# A nanobody against dTDP-4-dehydrorhamnose 3,5-epimerase

The binder covers a patch of short helices and loops near the C-terminus of its target, a bacterial dTDP-4-dehydrorhamnose 3,5-epimerase, along with a loop and strand from the middle of the chain. The binder is a nanobody, which uses both its framework and its three variable loops, CDR1 to CDR3. Every structure and outcome here is a computed prediction, not a laboratory result.

Target sequence: MRRTPEEVPGVQLFTAECFRDERGFLVEAWVRSKLRARGIEGEFRQAVQTVSRRGVARGLHFQWAPPVAKLVRCAQGAVLDVIVDVRIGSPTLGDHVAVELSGENHRLLWVPNGFAHGFMALEDQSMMFYQFTAEWSPAGEGAIRWNDEALGVSWPDIPPIVSERDQRAPTLEEWLRDPRSQNFRYGQDESRQART

Starting binder: EVQLVESGGGLVQPGGSLRLSCAASGRIENIIGSGWYRQAPGKGRELVAGINGNGVITGYADSVKGRFTISRDNAKNTLYLQMNSLRPEDTAVYYCAFLIAQPVGERIRYYLYWGQGTLVTVSS

The two are predicted to dock like this:
Amino acid sequence: MRRTPEEVPGVQLFTAECFRDERGFLVEAWVRSKLRARGIEGEFRQAVQTVSRRGVARGLHFQWAPPVAKLVRCAQGAVLDVIVDVRIGSPTLGDHVAVELSGENHRLLWVPNGFAHGFMALEDQSMMFYQFTAEWSPAGEGAIRWNDEALGVSWPDIPPIVSERDQRAPTLEEWLRDPRSQNFRYGQDESRQART
Amino acid sequence: EVQLVESGGGLVQPGGSLRLSCAASGRIENIIGSGWYRQAPGKGRELVAGINGNGVITGYADSVKGRFTISRDNAKNTLYLQMNSLRPEDTAVYYCAFLIAQPVGERIRYYLYWGQGTLVTVSS
């Protein structure tokens, strides 16, 4: 099911300040004190940039060891950015947020630990910047399939260009059957029991 | 409703062994996975070992690989954790959990049921 950012606990979507004049613009990509005022406490440990052709789809990726949260923006071009809640016990498990990020809208998406993240580039030369709260760890990362039908993501009708790795990713159901999925839990009382 | 009861905790010296058990009862259809978790004082609950519903796929935290073994007796609906070469840092309350898929209307919902915990203390 598709959700707004406000409907999913921990996710935030907001607009970076942009200062424009005849020469171009300056965007505050992130400001520690402004992030802290929003309750975003993690320190960034790694920054990554991608540049993608129109139709490139990357994701949906996560990392549990060490856990990672991400601040994501599109610096040039445009993408449809998608995150999926993979937190076991979450009321929104398997639901997604899909938003457009672009070099014109200057949106920032905060992606907490426990979300699978990816995008499809809507334009050539779409440039994504990531700020991660942990370094990449190949032994502690994984993915779910970007076009898993059960997720119900409405991807743009653009011929997709997808890596071999992302094509072979498990569906959400397959991932939930992997015991490593149990590293992602919704942050409520560990003693709770589900009710019917 | 699902009920999980852990047993087998206790005090053990470093280098020793313990075997934890978790007996599941109630509506335990469609178990898709189960696991052992631990929580040391002042820390969050972490996954120690997990096993899928048919018992074929297992996974372990790095801190316990080679020392702990998870297994499941499907006939008894009982989950086990064999803990060998125990260290003081393994001291924690250990919880079992079962991940169950349930149809709710036209959707499938996934629930993680927890036991009450069993204390393991590793100390001289």

Numbering is sequential along each chain and follows no antibody scheme. Each mutant carries one substitution in the binder and is compared with the incumbent, the best design so far.

## From target L93 to Q182

Problem: Binder Y110, in CDR3, packs on target L93 and L176. Does Y110W strengthen binding?

Solution: Yes, binding is predicted to strengthen, and this mutant becomes the incumbent. Tryptophan keeps both leucines and also reaches target L172, so its broader ring probably covers more of this nonpolar patch. Among other changes, binder R109 replaces R107 in a salt bridge with target D95.

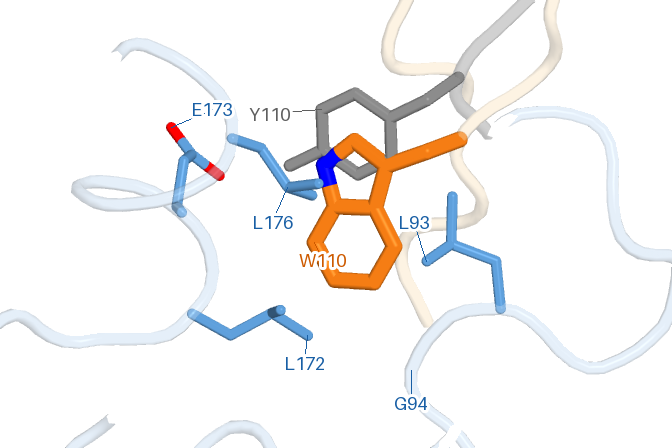
Y110W near target L93, L172 and L176, with the old side chain gray, the new one orange and target residues blue. Throughout, dashed lines are the polar contacts of just the one model drawn; the discussion ignores those that don't recur across predictions.

Problem: Binder G33, in CDR1, only grazes target Q182. Does the G33V mutant hold the target more tightly?

Solution: Seemingly yes, in the model, and V33 is carried forward. Valine packs on target P179 and Q182, and binder G35 gains a backbone hydrogen bond to Q182. The small branched side chain likely fills space that glycine leaves empty.

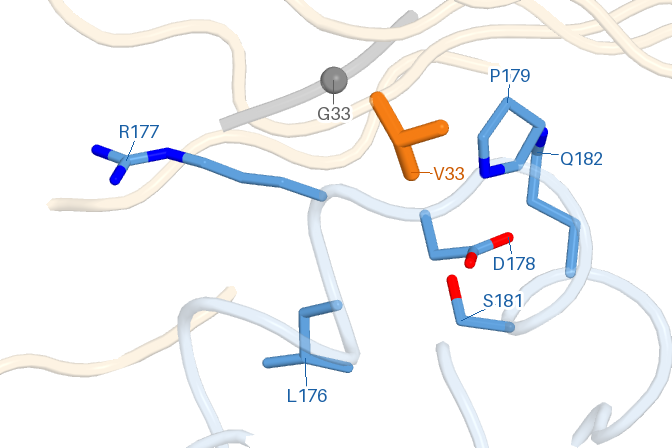
G33V with target residues including P179 and Q182.

## Around target P179 and I88

Problem: Binder T58, in CDR2, brushes target P179. Does T58E tend to improve or spoil binding?

Solution: It tends to spoil predicted binding badly. Glutamate packs on P179, but the pose shifts: binder V33 loses its packing, and binder S34 its backbone hydrogen bond to target Q182. The new contact seems a poor exchange for these.

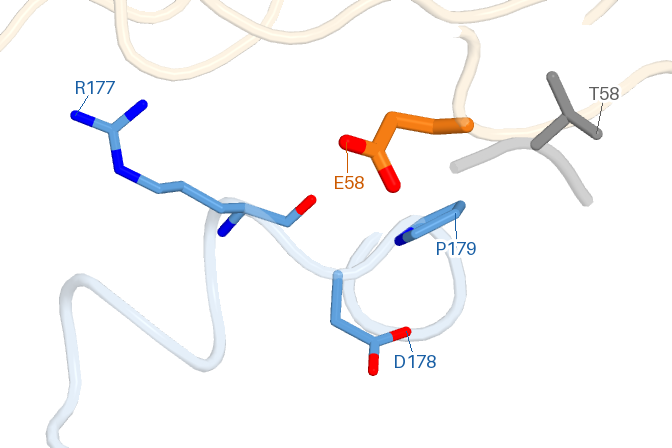
T58E beside target R177, D178 and P179.

Problem: Binder I51, also in CDR2, lies at the fringe of target P179 and Q182. Does I51L weaken or strengthen binding?

Solution: It weakens predicted binding sharply, and no reliable pose emerges. Such faint contacts cannot explain this. Position 51 usually faces into a nanobody's core, so its shape may support the loop.

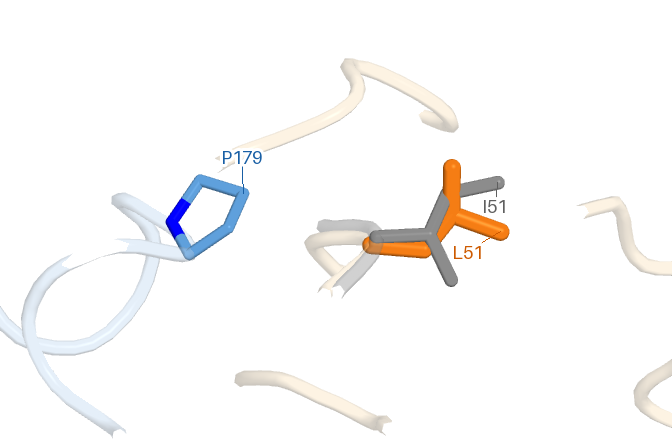
I51L near target P179, with the mutant laid onto the incumbent's pose.

Problem: Binder I57 packs on target P179 from CDR2. How would binding shift with I57P?

Solution: It would likely weaken greatly, as the model cannot place this mutant with confidence. Proline shortens the side chain's reach and constrains the backbone, and either could disrupt the contact.

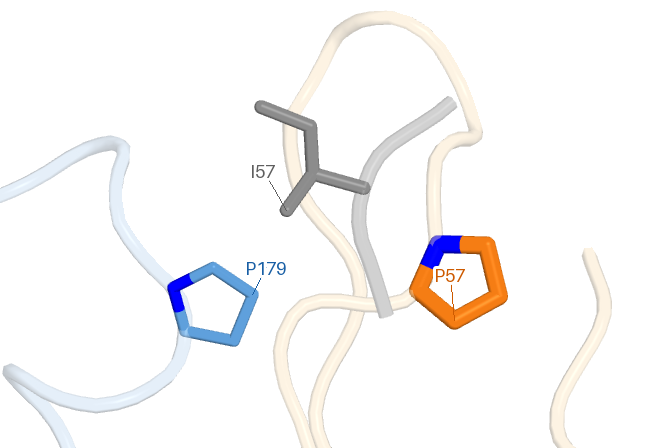
I57P near target P179, overlaid on the incumbent's pose.

Problem: Binder L99, in CDR3, rests against target I88 and L176. Does L99I strengthen binding?

Solution: No, predicted binding gets much weaker, with no trustworthy pose. Isoleucine is just as nonpolar but branches nearer the backbone, which suggests that shape matters here.

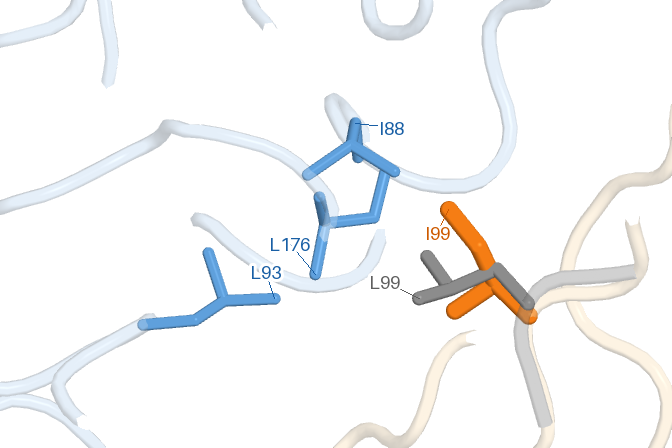
L99I with target I88, L93 and L176.

Problem: The incumbent still has I57 against target P179. Does the I57V mutant hold on more tightly?

Solution: Seemingly not; its modelled grip loosens drastically and its placement is uncertain. Valine lacks just one carbon and spares the backbone proline's constraint, so lost reach is a plausible cause for both mutants.

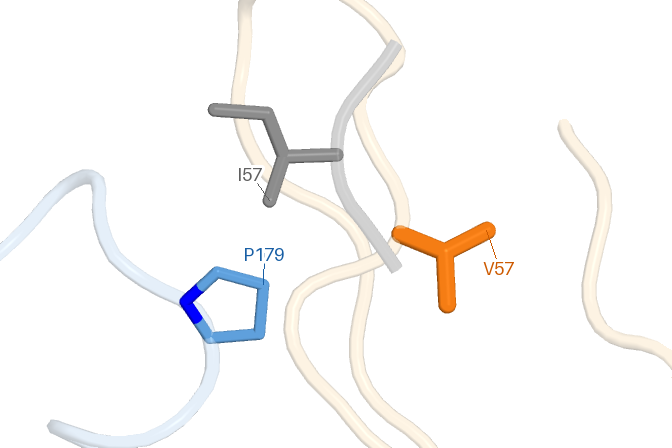
I57V near target P179, set onto the incumbent's pose.

Problem: Binder I51 makes only glancing contact with target P179 and Q182. Does I51S tend to improve or spoil binding?

Solution: It tends to spoil it severely in the prediction, leaving no dependable pose. Both leucine and a small polar residue fare poorly, which fits a structural need for isoleucine's particular shape.

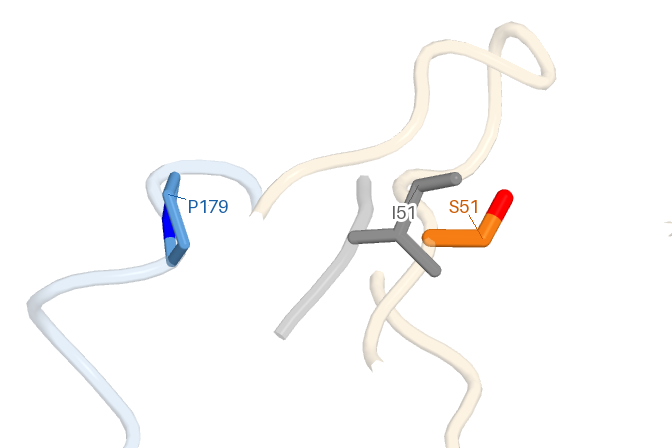
I51S beside target P179.

Problem: Binder N52, in CDR2, skims target R177 and P179. Does N52M weaken or strengthen binding?

Solution: It weakens computed binding greatly, and the model settles on no arrangement. Methionine is longer and lacks the amide, which may help organize the loop.

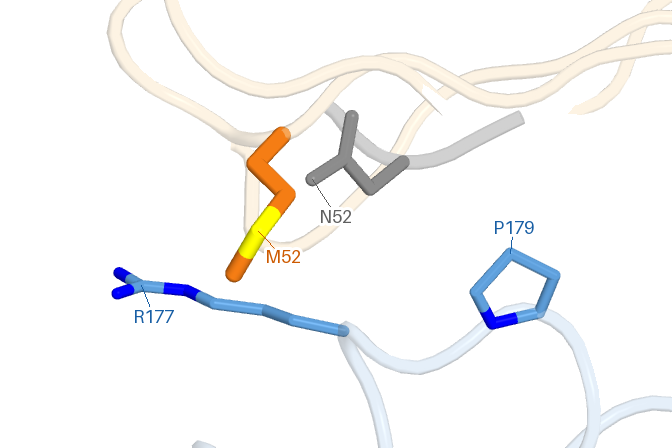
N52M beside target R177 and P179.

Problem: With binder N52 still at the edge of target R177 and P179, how would binding shift with N52T?

Solution: It would likely weaken by a wide margin, again without a credible pose. Being small and polar is apparently not enough. Asparagine's geometry may matter, though its slight target contacts do not show why.

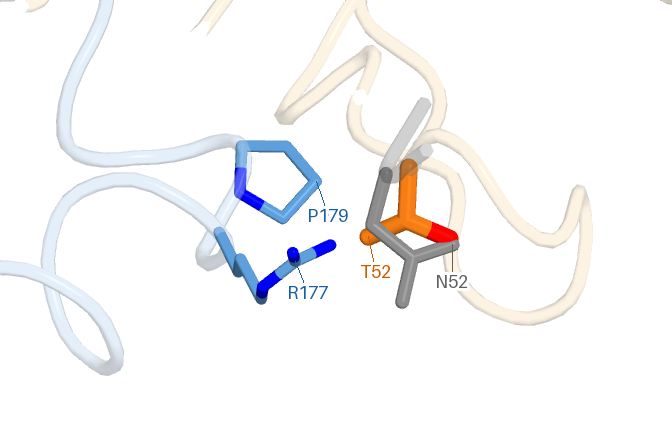
N52T beside target R177 and P179.

Problem: Binder G50, at the base of CDR2, hardly meets target P179 and Q182. Does G50S strengthen binding?

Solution: No, binding is predicted to get far weaker. Serine finds no stable contact, the pose moves, and binder V33 and S34 lose their hold on target Q182. There may be little room for a side chain here.

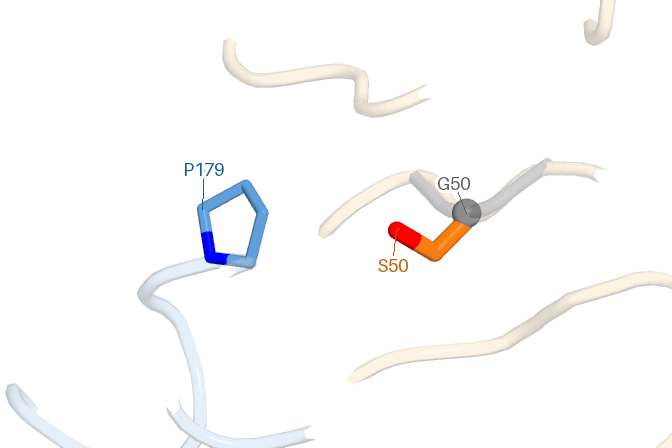
G50S near target P179, with the incumbent laid onto the mutant's pose.

## CDR3 and the base of CDR2

Problem: Binder W110 lies across target L93, L172 and L176. Does the W110D mutant hold on more tightly?

Solution: Seemingly not; its predicted grip loosens enormously, and no convincing pose remains. A short, charged side chain probably cannot cover the leucines as an aromatic ring does, and burying its charge would be costly.

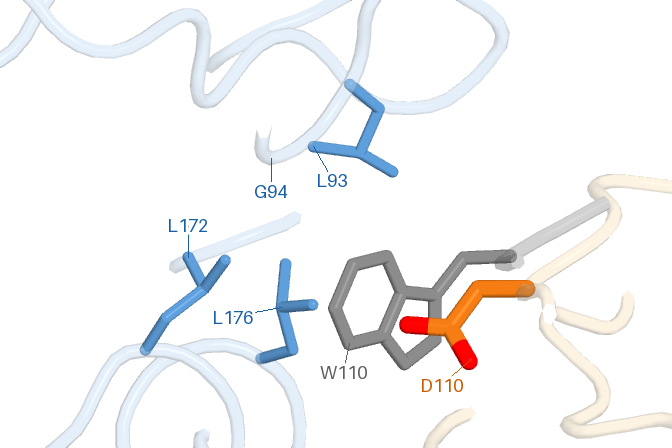
W110D near target L93, L172 and L176, placed on the incumbent's pose.

Problem: Binder Y113, in CDR3, has no steady target contact in the incumbent. Does Y113T tend to improve or spoil binding?

Solution: It tends to spoil modelled binding heavily. Threonine has no steady contact either, yet the pose changes and binder V33 and S34 disengage from target Q182. The effect is presumably indirect, perhaps through the shape of CDR3.

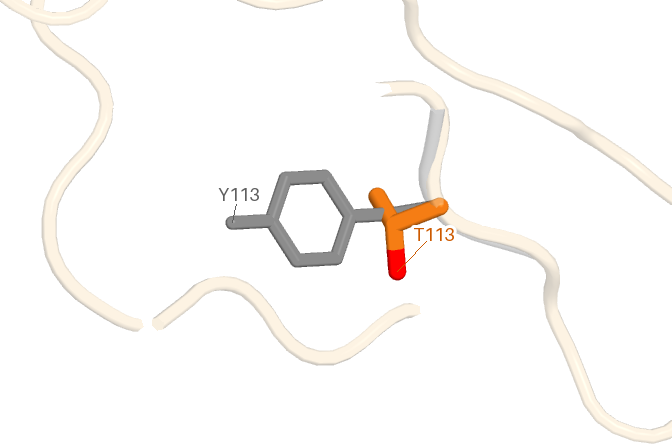
Y113T with the incumbent laid onto the mutant's pose and no target residue near enough to draw.

Problem: Binder G50 comes just within reach of target P179 and Q182. Does G50V weaken or strengthen binding?

Solution: It weakens predicted binding, though less than serine does. In a shifted pose, V50 packs on both residues while binder V33 loses them, and binder S34 loses its hydrogen bond. New hydrogen bonds form elsewhere, but both substitutions at 50 appear to dislodge CDR1.

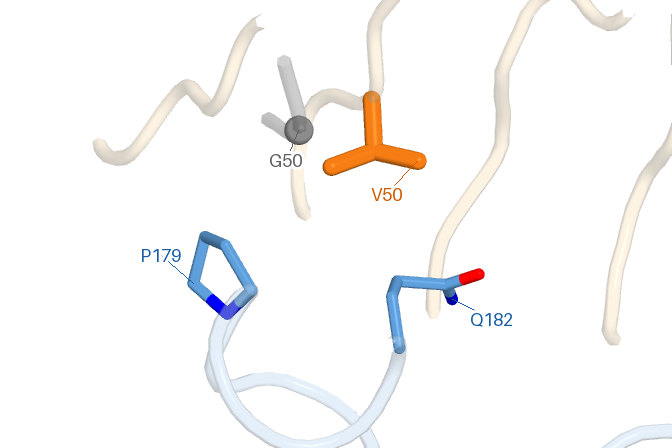
G50V beside target P179 and Q182.

## Along target L172 to R177

Problem: Binder A101, in CDR3, makes no lasting contact with the target. How would binding shift with A101R?

Solution: It would probably strengthen greatly, and this mutant becomes the incumbent. Arginine forms a salt bridge with target E173, which also gains a hydrogen bond from binder W110 and packing from binder I32. The long, positive side chain likely reaches a charge that alanine cannot, helping to secure this helix.

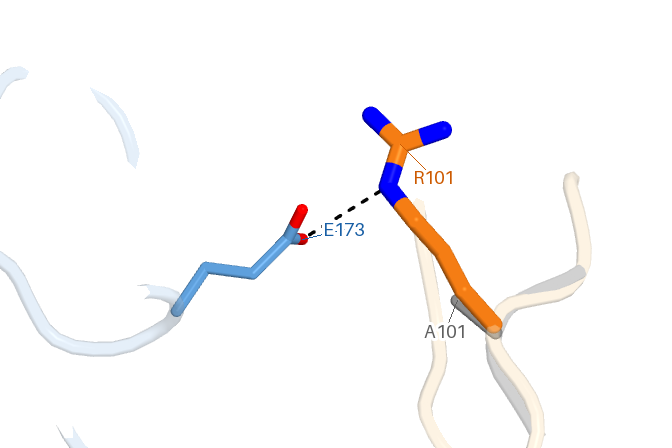
A101R with target E173.

Problem: Binder W110 now packs on target L93, L172 and L176 and hydrogen-bonds to E173. Does W110Y strengthen binding?

Solution: No, predicted binding stays about the same, and W110 is retained. Tyrosine loses L172 but keeps the other leucines, and it both packs on and hydrogen-bonds to E173. With R101 present, that may offset tryptophan's earlier advantage.

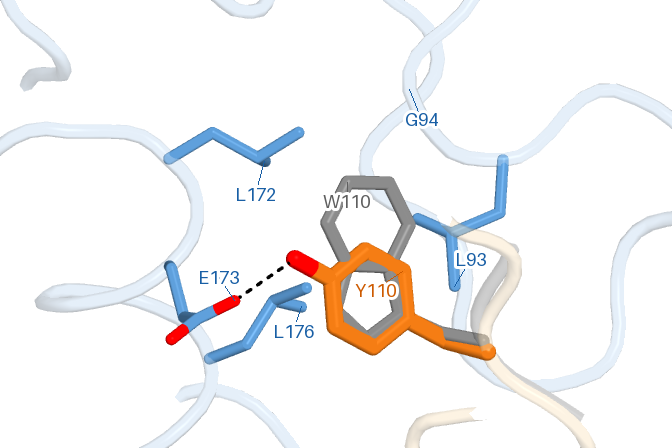
W110Y with target L93, L172, E173 and L176.

Problem: Binder I32, in CDR1, packs on target E173, L176 and R177. Does the I32L mutant hold on more tightly?

Solution: Seemingly not; its modelled grip stays similar, so the incumbent stands. Leucine keeps L176 and R177, while binder R101 takes over the packing on E173. Either aliphatic shape appears to fit.

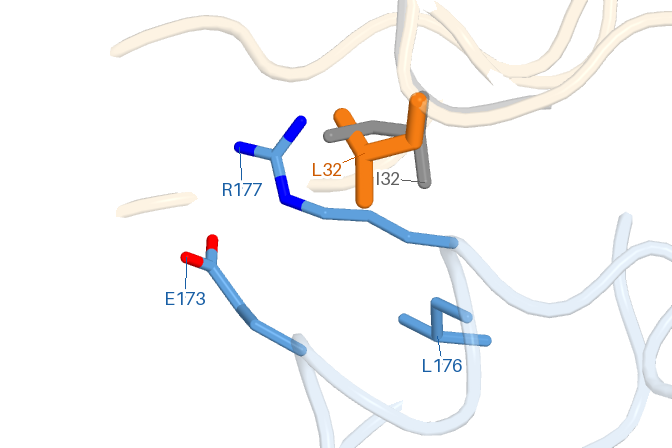
I32L beside target E173, L176 and R177.

Problem: Binder I32 remains against target E173, L176 and R177. Does I32Y tend to improve or spoil binding?

Solution: It tends to spoil predicted binding profoundly, with no well-defined pose. The ring is probably too bulky for a space that accepts isoleucine or leucine.

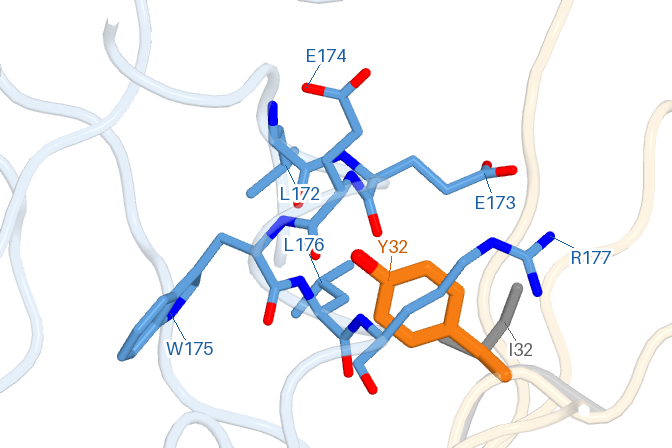
I32Y near target E173, L176 and R177, superposed on the incumbent's pose.

## The whole interface

The best design is G33V/A101R/Y110W. It is predicted to bind far better than the starting binder, with a confidently modelled interface.

Final binder: EVQLVESGGGLVQPGGSLRLSCAASGRIENIIVSGWYRQAPGKGRELVAGINGNGVITGYADSVKGRFTISRDNAKNTLYLQMNSLRPEDTAVYYCAFLIRQPVGERIRWYLYWGQGTLVTVSS

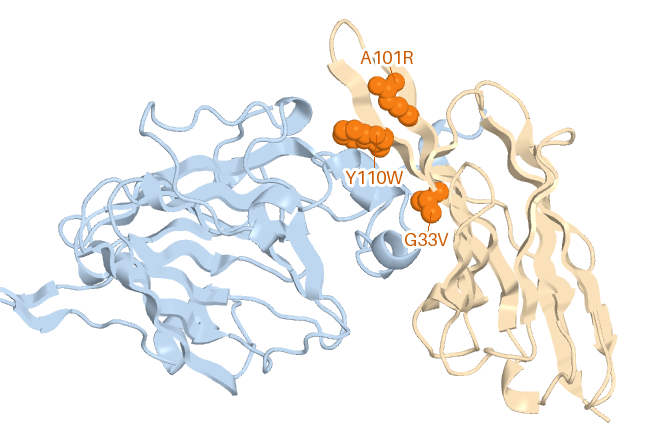
The final complex, with the target pale blue, the binder pale orange and the side chains that differ from the start shown as orange spheres.

The predictions favor nonpolar cover for the target's I88, L93, L172 and L176. On the binder, that means an aromatic ring at 110, leucine at 99, and isoleucine or leucine at 32. They also favor arginine at 101, opposite target E173.

Around target P179 and Q182, they favor binder V33 and I57, with the backbone hydrogen bonds from binder S34 and G35 to Q182 intact. Binder Y37, R45 and W114 meet target R185, and binder R109 pairs with target D95, though no mutant tests these positions.

The predictions argue against aspartate at binder position 110, a bulky ring at 32, shorter reach at 57 and added side chains at 50. Binder I51, N52, T58 and Y113 also seem best kept, even though they touch the target little or not at all.